User: A lone histidine sits in this site, among greasy helix faces and acidic side chains. The target is the HPt domain-containing protein of Marispirochaeta aestuarii, and the binder is an antibody Fv.

Target: METPFNQSMLQEIYEGDTDLFMELMEMVQNRVFDDMEEIRTLIRRNEHRQLRHKVHQTKSMLVSIAAGPSVSAAENLEAAVREGRDAEYSSLFSSLVFEIRALIAYYKEGNWRSHF

Starting binder: VH: DVQLQESGPSLVKPSQTLSLTCSVTGDSKSSGYWSWIRKFPGNRLEYMGYVNKKDKTYYNPSLKSRISITRDTSKNQYYLDLNSVTTEDTATYYCANRRTYYWGQGTLVTVSA VL: DIVLTQSPATLSVTPGNSVSLSCRASQSGLAFLHWYQQKSHESPRLLIKFALLLHSGIPSRFSGSGSGTDFTLSINSVETEDFGMYFCQQGLSGNKTFGGGTKLEIK

Predicted structure:
Amino acid sequence: METPFNQSMLQEIYEGDTDLFMELMEMVQNRVFDDMEEIRTLIRRNEHRQLRHKVHQTKSMLVSIAAGPSVSAAENLEAAVREGRDAEYSSLFSSLVFEIRALIAYYKEGNWRSHF
Amino acid sequence: DVQLQESGPSLVKPSQTLSLTCSVTGDSKSSGYWSWIRKFPGNRLEYMGYVNKKDKTYYNPSLKSRISITRDTSKNQYYLDLNSVTTEDTATYYCANRRTYYWGQGTLVTVSA
Amino acid sequence: DIVLTQSPATLSVTPGNSVSLSCRASQSGLAFLHWYQQKSHESPRLLIKFALLLHSGIPSRFSGSGSGTDFTLSINSVETEDFGMYFCQQGLSGNKTFGGGTKLEIK
Repeated sequence: METPFNQSMLQEIYEGDTDLFMELMEMVQNRVFDDMEEIRTLIRRNEHRQLRHKVHQTKSMLVSIAAGPSVSAAENLEAAVREGRDAEYSSLFSSLVFEIRALIAYYKEGNWRSHF
Repeated sequence: DVQLQESGPSLVKPSQTLSLTCSVTGDSKSSGYWSWIRKFPGNRLEYMGYVNKKDKTYYNPSLKSRISITRDTSKNQYYLDLNSVTTEDTATYYCANRRTYYWGQGTLVTVSA
Repeated sequence: DIVLTQSPATLSVTPGNSVSLSCRASQSGLAFLHWYQQKSHESPRLLIKFALLLHSGIPSRFSGSGSGTDFTLSINSVETEDFGMYFCQQGLSGNKTFGGGTKLEIK
């Protein structure tokens, strides 16, 4: 089973600095679900330009914490938005939310420390 | 609480090597790297580079052939050597820790004949 | 290298008024952006981490915002101790770059 964090990227980005990783995770936890609610609203209103921007911003935040599965889910949604595949938005968004929730739950368990 | 203090000469002649020491006290053992930054006359800041606890270094490309950053963990000291200085290297030099969160007081180095 | 452009270069304000300082990045991306204050004859002091997070001990009148390439430091009800230089800085590892600074001065 793939863990919510890419171990080799964590080691490359943070070089064992768990304090820095924890600070970034604090930022993510403070923002990410508000970002998900904004994305949900933008999908419902079919606001393509703003949706594209918000998904890209969310992906960038997930990359910074090496959140492999969440990044992949965000990339899938980003590609669908870029290509106007709006029939897929709801299911791709649900996958993104699922991966983000799994990421946060795994982080709170503390087992992420084994990657450092 | 982390405290950093720079020390070294305040005057260096052109073509010489500028050598500075950063002494670190407090909880620095968990931090990943130590940096040198300089502030030129006119308030422009330039990131010079870092050394981390695994002795991996990064150097600003503009300084790459002239700069060396090293450490002595037994003394909790970090060193900057900048070779072949010119008057354009006149600046206030700072050491900084933990992703530049904590800065030393700075030391003005003048390069003059 | 990512270029950070700060504007305005100088901002004059009467204490009690609010101000916003701009930092614009040459590349869109993650908000690994920090804000520092430097008063005359002092070292830089970290104010805002990761564009948004107030550093420990910093007054709540300071706040950060931004997305994409545009980042803002806001000071609600400027106090006399707030006058000085403000710098944005980007970078997590590798090279870090600083903006040219904004001088906040009394009007």

How should I read what follows?

Model: Every structure and binding effect here is computed, not measured. Numbering runs sequentially along each chain, and residues without a heavy-chain or light-chain label belong to the target. Each variant is built on and compared with the incumbent, the best design so far.

User: Light-chain Leu92, in CDR-L3, rests against Ile13 and Leu20. Evaluate the effect of L92I on affinity.

Model: No discernible effect is predicted, so the incumbent stays. Isoleucine touches the same pair, and the two greasy isomers seem interchangeable here.

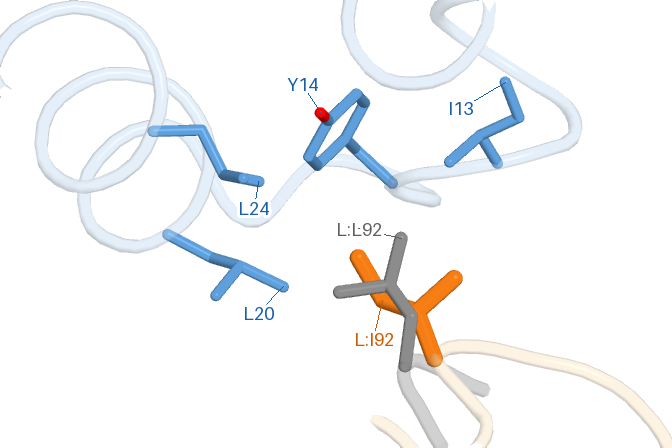
Light-chain L92I near Ile13, Tyr14, Leu20 and Leu24, with the old side chain gray, the new orange and the target's residues blue. Each close-up shows one of several predicted models, with close polar atoms joined by dashes; the text counts only contacts that most of the models share.

User: Heavy-chain Asp55 and light-chain Ala31 and Gly94 make no lasting target contact. Would heavy-chain D55G with light-chain A31H/G94K keep, gain or lose binding?

Model: It is predicted to gain binding, and becomes the incumbent. Light-chain Lys94 forms a salt bridge with Glu15, while the other two find no regular partner. That charge pair may help, but the mutations cannot be credited separately.

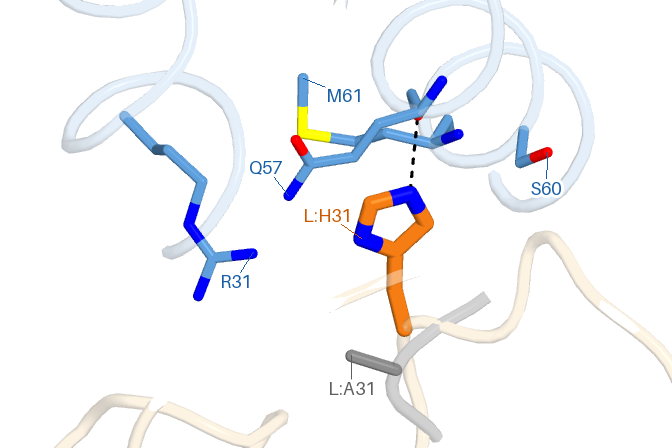
Light-chain A31H near Arg31, Gln57, Ser60 and Met61.

User: Light-chain Leu53, in CDR-L2, lies against Met27. What would you anticipate from L53A?

Model: A predicted improvement, which is carried forward. Alanine still touches Met27. Heavy-chain Arg98 gains a salt bridge to Glu23 and light-chain Phe32 reaches Tyr14, although light-chain Ser28 and Leu92 lose contacts. Less bulk may let the binder settle differently.

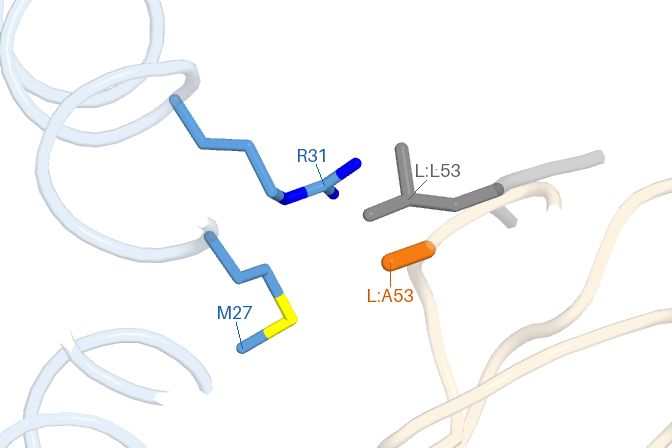
Light-chain L53A beside Met27 and Arg31.

User: Heavy-chain Tyr33 touches Asp17, heavy-chain Arg99 pairs with Asp17 and Glu23 and leans on Leu20, and light-chain Leu92 grazes Ile13. Is binding lower or higher after heavy-chain Y33E/R99K with light-chain L92N?

Model: Lower, by prediction. The glutamate lands near the like-charged Glu15, the lysine keeps only Leu20, and the asparagine has no partner. Repulsion and lost salt bridges could both contribute.

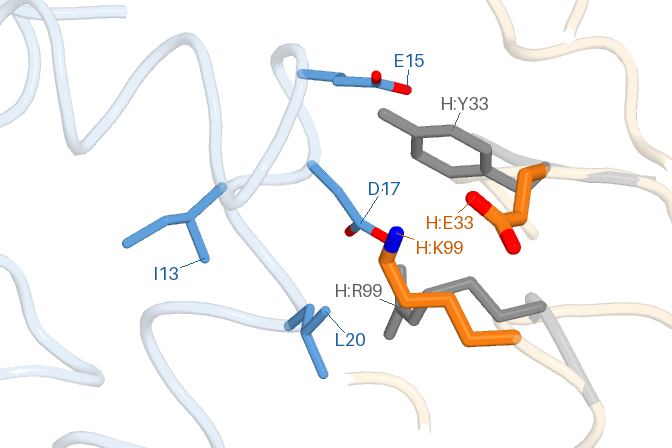
Heavy-chain Y33E/R99K near Glu15, Asp17 and Leu20, with the old binder overlaid on the new pose.

User: Heavy-chain Tyr101, in CDR-H3, lies against Glu23 and hydrogen-bonds to it. What does Y101H do to affinity?

Model: Predicted affinity decreases. Histidine only brushes Glu23, and heavy-chain Arg98 and Arg99 lose their bridges to it, though light-chain Lys49 gains one. The shorter ring probably cannot match tyrosine's reach.

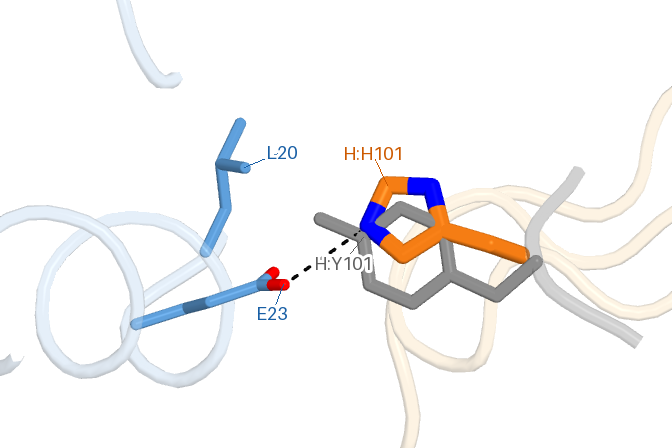
Heavy-chain Y101H near Leu20 and Glu23.

User: Would heavy-chain Y101D, replacing that same Glu23 partner, keep, gain or lose binding?

Model: It is expected to lose a great deal. Aspartate makes no lasting contact, and heavy-chain Arg98 and light-chain Phe50 also let go of Glu23. A short, negative side chain seems poorly suited to facing a glutamate.

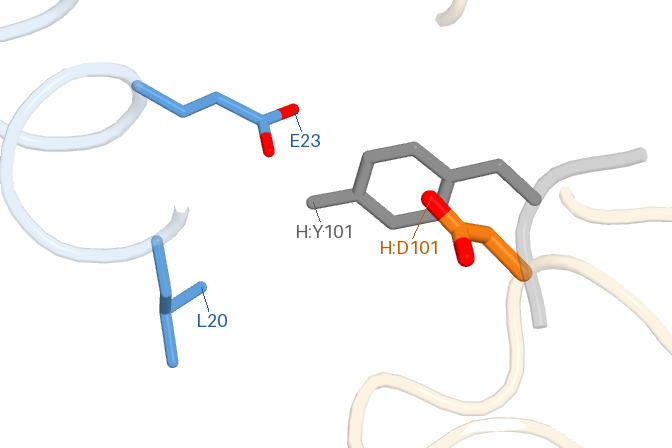
Heavy-chain Y101D near Leu20 and Glu23.

User: In the incumbent, light-chain His31 of CDR-L1 now touches Ser60 and Met61, hydrogen-bonding to Ser60 and, through its backbone, to Ser64. What outcome would you expect from H31I?

Model: An improvement is predicted, making this the incumbent. Isoleucine keeps the backbone bond and nestles among Leu24, Ser60, Met61 and Ser64. Light-chain Ser67 takes over hydrogen bonding to Ser60, while light-chain Lys49 gains Glu23 and light-chain Leu52 gains Gln57. A nonpolar branch plausibly suits the leucine and methionine better.

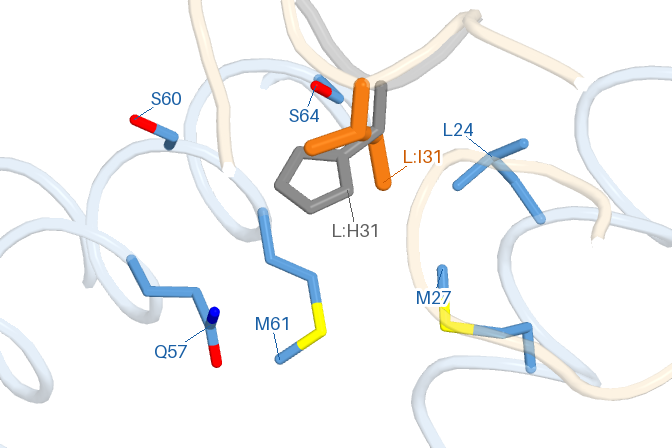
Light-chain H31I among Leu24, Ser60, Met61 and Ser64.

User: Heavy-chain Lys54, in CDR-H2, has no regular target partner. Is binding lower or higher after K54S?

Model: Neither; it is modelled as essentially the same, and the incumbent stays. Serine also makes no contact, so this position probably lies outside the interface.

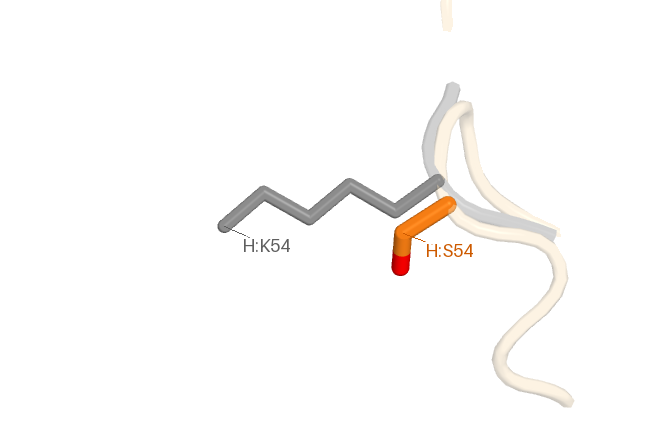
Heavy-chain K54S, with no target residue close enough to draw.

User: Light-chain Phe32 sits against Ile13, Tyr14, Leu20 and Leu24, light-chain Leu30 touches Ser64, and heavy-chain Tyr101 holds Glu23. Evaluate heavy-chain Y101T with light-chain L30M/F32W.

Model: Predicted affinity falls sharply, and the binder shifts. Threonine loses Glu23, methionine moves to Ser60 and Met61, and tryptophan meets Leu24, Met27 and Ser64. The larger ring may not fit the old niche, but the lost tyrosine clouds that inference.

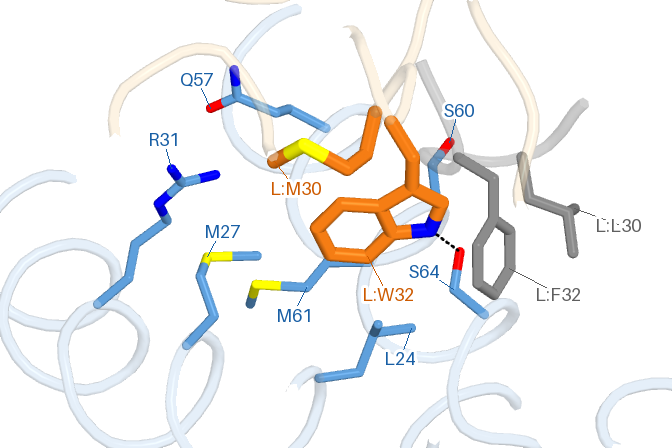
Light-chain L30M/F32W near Leu24, Met27, Ser60, Met61 and Ser64.

User: Heavy-chain Lys56 pairs with Glu15 in the starting design but has no stable partner in the incumbent. Would K56S keep, gain or lose binding?

Model: It is expected to keep it, leaving the incumbent in place. Serine makes no contact either. With light-chain Lys94 serving Glu15, this lysine appears dispensable.

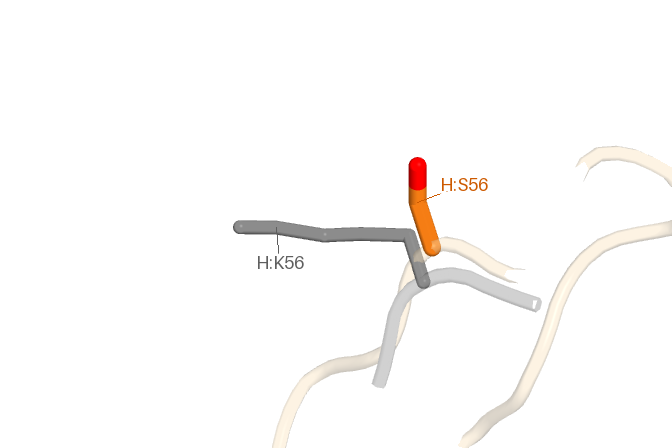
Heavy-chain K56S, with no target residue within drawing range.

User: Light-chain Lys96, in CDR-L3, makes no sustained target contact. What would you anticipate from K96A?

Model: Essentially no predicted change, so it is not adopted. Alanine is equally unengaged, suggesting that a positive charge adds little without a partner.

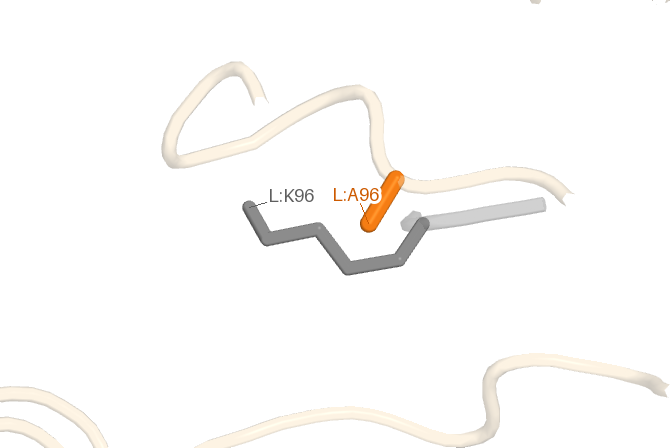
Light-chain K96A, with no target residue near enough to show.

User: Is binding lower or higher after light-chain F32I alone, replacing the ring that touches Ile13, Tyr14, Leu20 and Leu24?

Model: Much lower, by prediction. The pose shifts, the new isoleucine touches only Ser64, and light-chain Ile31 loses Ser60, Met61 and Ser64 packing. Greasiness alone seems insufficient; the flat ring probably positions the loop.

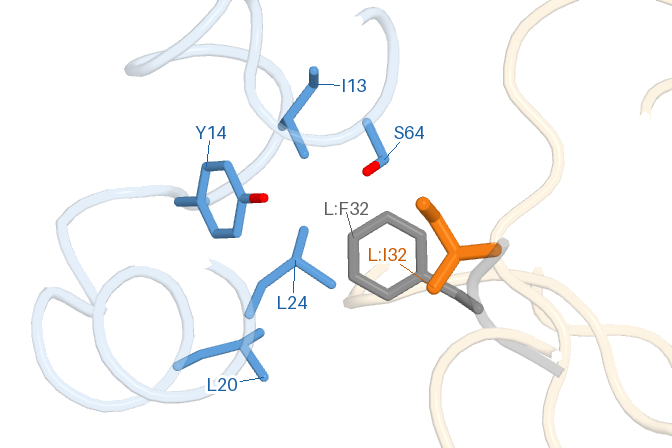
Light-chain F32I with Ile13, Tyr14, Leu20, Leu24 and Ser64.

User: Light-chain Phe50 covers Leu20, Glu23, Leu24 and Met27, heavy-chain Tyr33 skims Asp17, and heavy-chain Tyr101 bonds to Glu23. Evaluate heavy-chain Y33N/Y101F with light-chain F50N.

Model: Predicted affinity decreases steeply. No reliable placement of the binder emerges, so new contacts cannot be described. Losing a broad nonpolar surface and a hydrogen bond together is a plausible cause.

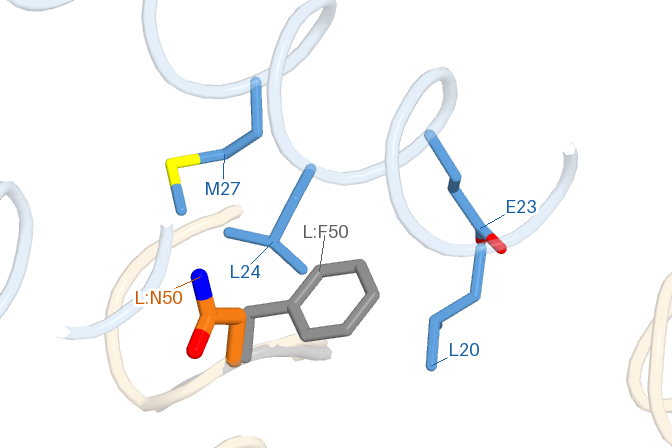
Light-chain F50N, overlaid on the earlier pose, near Leu20, Glu23, Leu24 and Met27.

User: Heavy-chain Arg98 forms salt bridges with Asp17, Asp19 and Glu23, while heavy-chain Ser30 and light-chain Gly91 are unengaged. Would heavy-chain S30A/R98L with light-chain G91S keep, gain or lose binding?

Model: It is predicted to keep it, and the incumbent stays. None of the new residues holds a target contact, and heavy-chain Tyr101 loses its packing against Glu23. The contacts do not explain why these losses are tolerated.

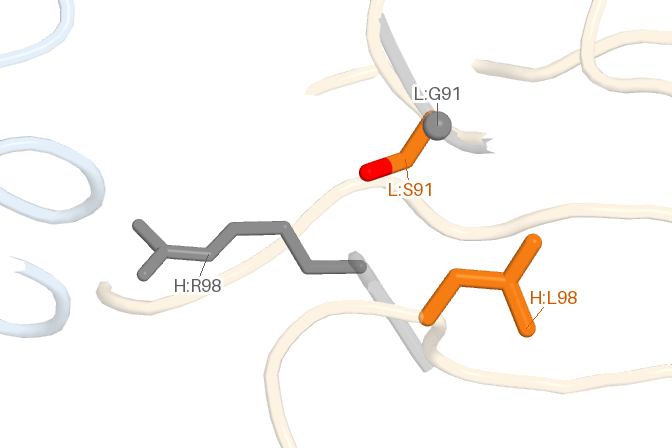
Heavy-chain R98L and light-chain G91S, with the old binder overlaid on the new pose and no target residue close enough to draw.

User: Heavy-chain Arg99, in CDR-H3, pairs with Asp17 and leans on Leu20. What would you expect from R99L?

Model: A predicted decline. Leucine keeps neither contact. Arginine probably suits this spot because its long stem covers Leu20 while its charged tip reaches Asp17.

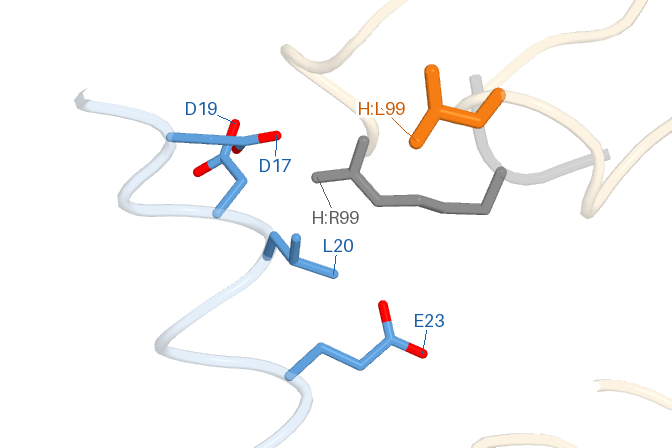
Heavy-chain R99L near Asp17, Asp19, Leu20 and Glu23.

User: Is binding lower or higher after heavy-chain Y101F alone, which removes the hydroxyl from the tyrosine bonded to Glu23?

Model: Lower, as modelled. Phenylalanine cannot make the hydrogen bond and only just reaches Glu23. The hydroxyl therefore seems to matter even when the ring remains.

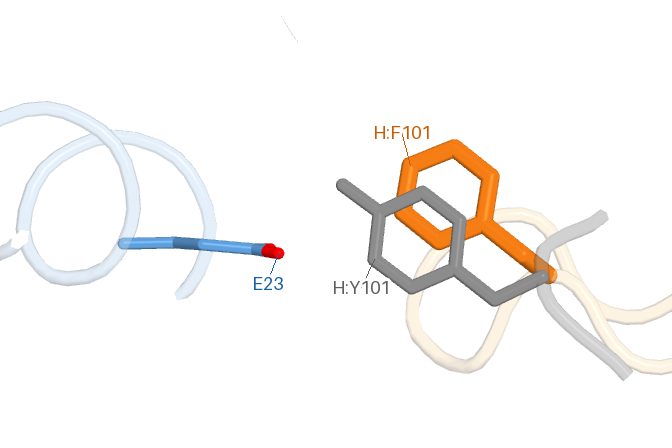
Heavy-chain Y101F beside Glu23.

User: Heavy-chain Tyr33 grazes Asp17, heavy-chain Tyr101 holds Glu23, and light-chain Phe32 sits in its niche by Leu20 and Leu24. Evaluate heavy-chain Y33S/Y101S with light-chain F32H.

Model: Predicted affinity drops heavily. Neither serine engages the target. Histidine hydrogen-bonds to Tyr14 and touches Ser64, but leaves Ile13, Leu20 and Leu24. The new bond apparently cannot offset the combined losses.

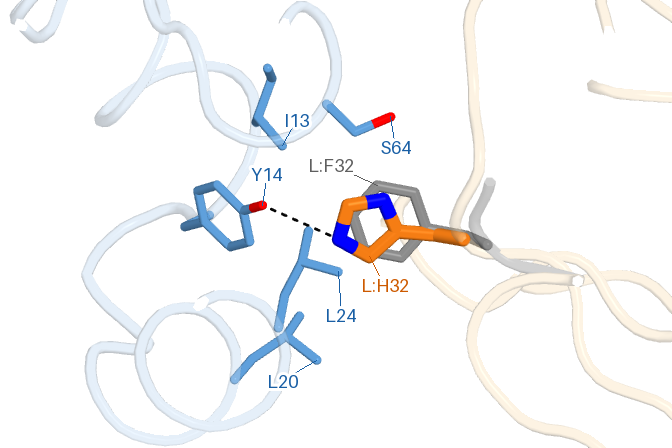
Light-chain F32H with Ile13, Tyr14, Leu20, Leu24 and Ser64.

User: Which design comes out best, and what does this target want?

Model: The best carries heavy-chain D55G and light-chain A31I/L53A/G94K. It is predicted to bind far better than the start, with moderate confidence in the interface.

Final binder: VH: DVQLQESGPSLVKPSQTLSLTCSVTGDSKSSGYWSWIRKFPGNRLEYMGYVNKKGKTYYNPSLKSRISITRDTSKNQYYLDLNSVTTEDTATYYCANRRTYYWGQGTLVTVSA VL: DIVLTQSPATLSVTPGNSVSLSCRASQSGLIFLHWYQQKSHESPRLLIKFALALHSGIPSRFSGSGSGTDFTLSINSVETEDFGMYFCQQGLSKNKTFGGGTKLEIK

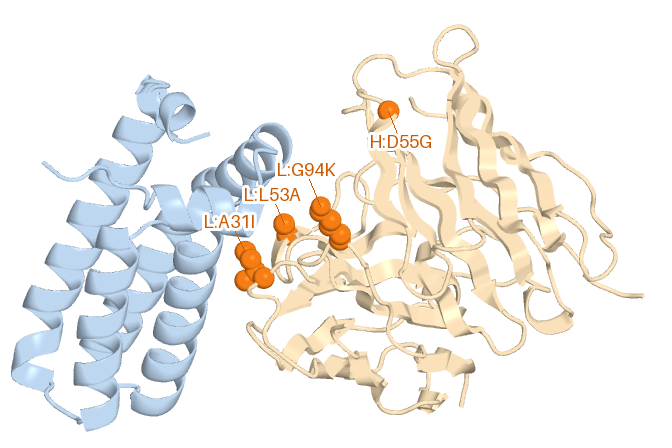
The final complex, with the target pale blue, the binder pale orange and side chains that differ from the start as orange spheres.

The predictions favor nonpolar cover for the helix faces: phenylalanine at light-chain 32 against Ile13, Tyr14, Leu20 and Leu24, isoleucine at light-chain 31 by Met61, and a small alanine at light-chain 53 near Met27. Light-chain Phe50 also spans this surface, though it is never mutated alone.

At the acidic edge, they favor tyrosine at heavy-chain 101 for Glu23 and arginine at heavy-chain 99 for Asp17. Light-chain Lys94 complements Glu15, although its own contribution is not isolated. Not every salt bridge looks essential, since a variant lacking heavy-chain Arg98 holds level.

The predictions argue against placing acids near the target's acids, replacing heavy-chain Tyr101 or Arg99, or trading light-chain Phe32 for another shape, even a greasy one.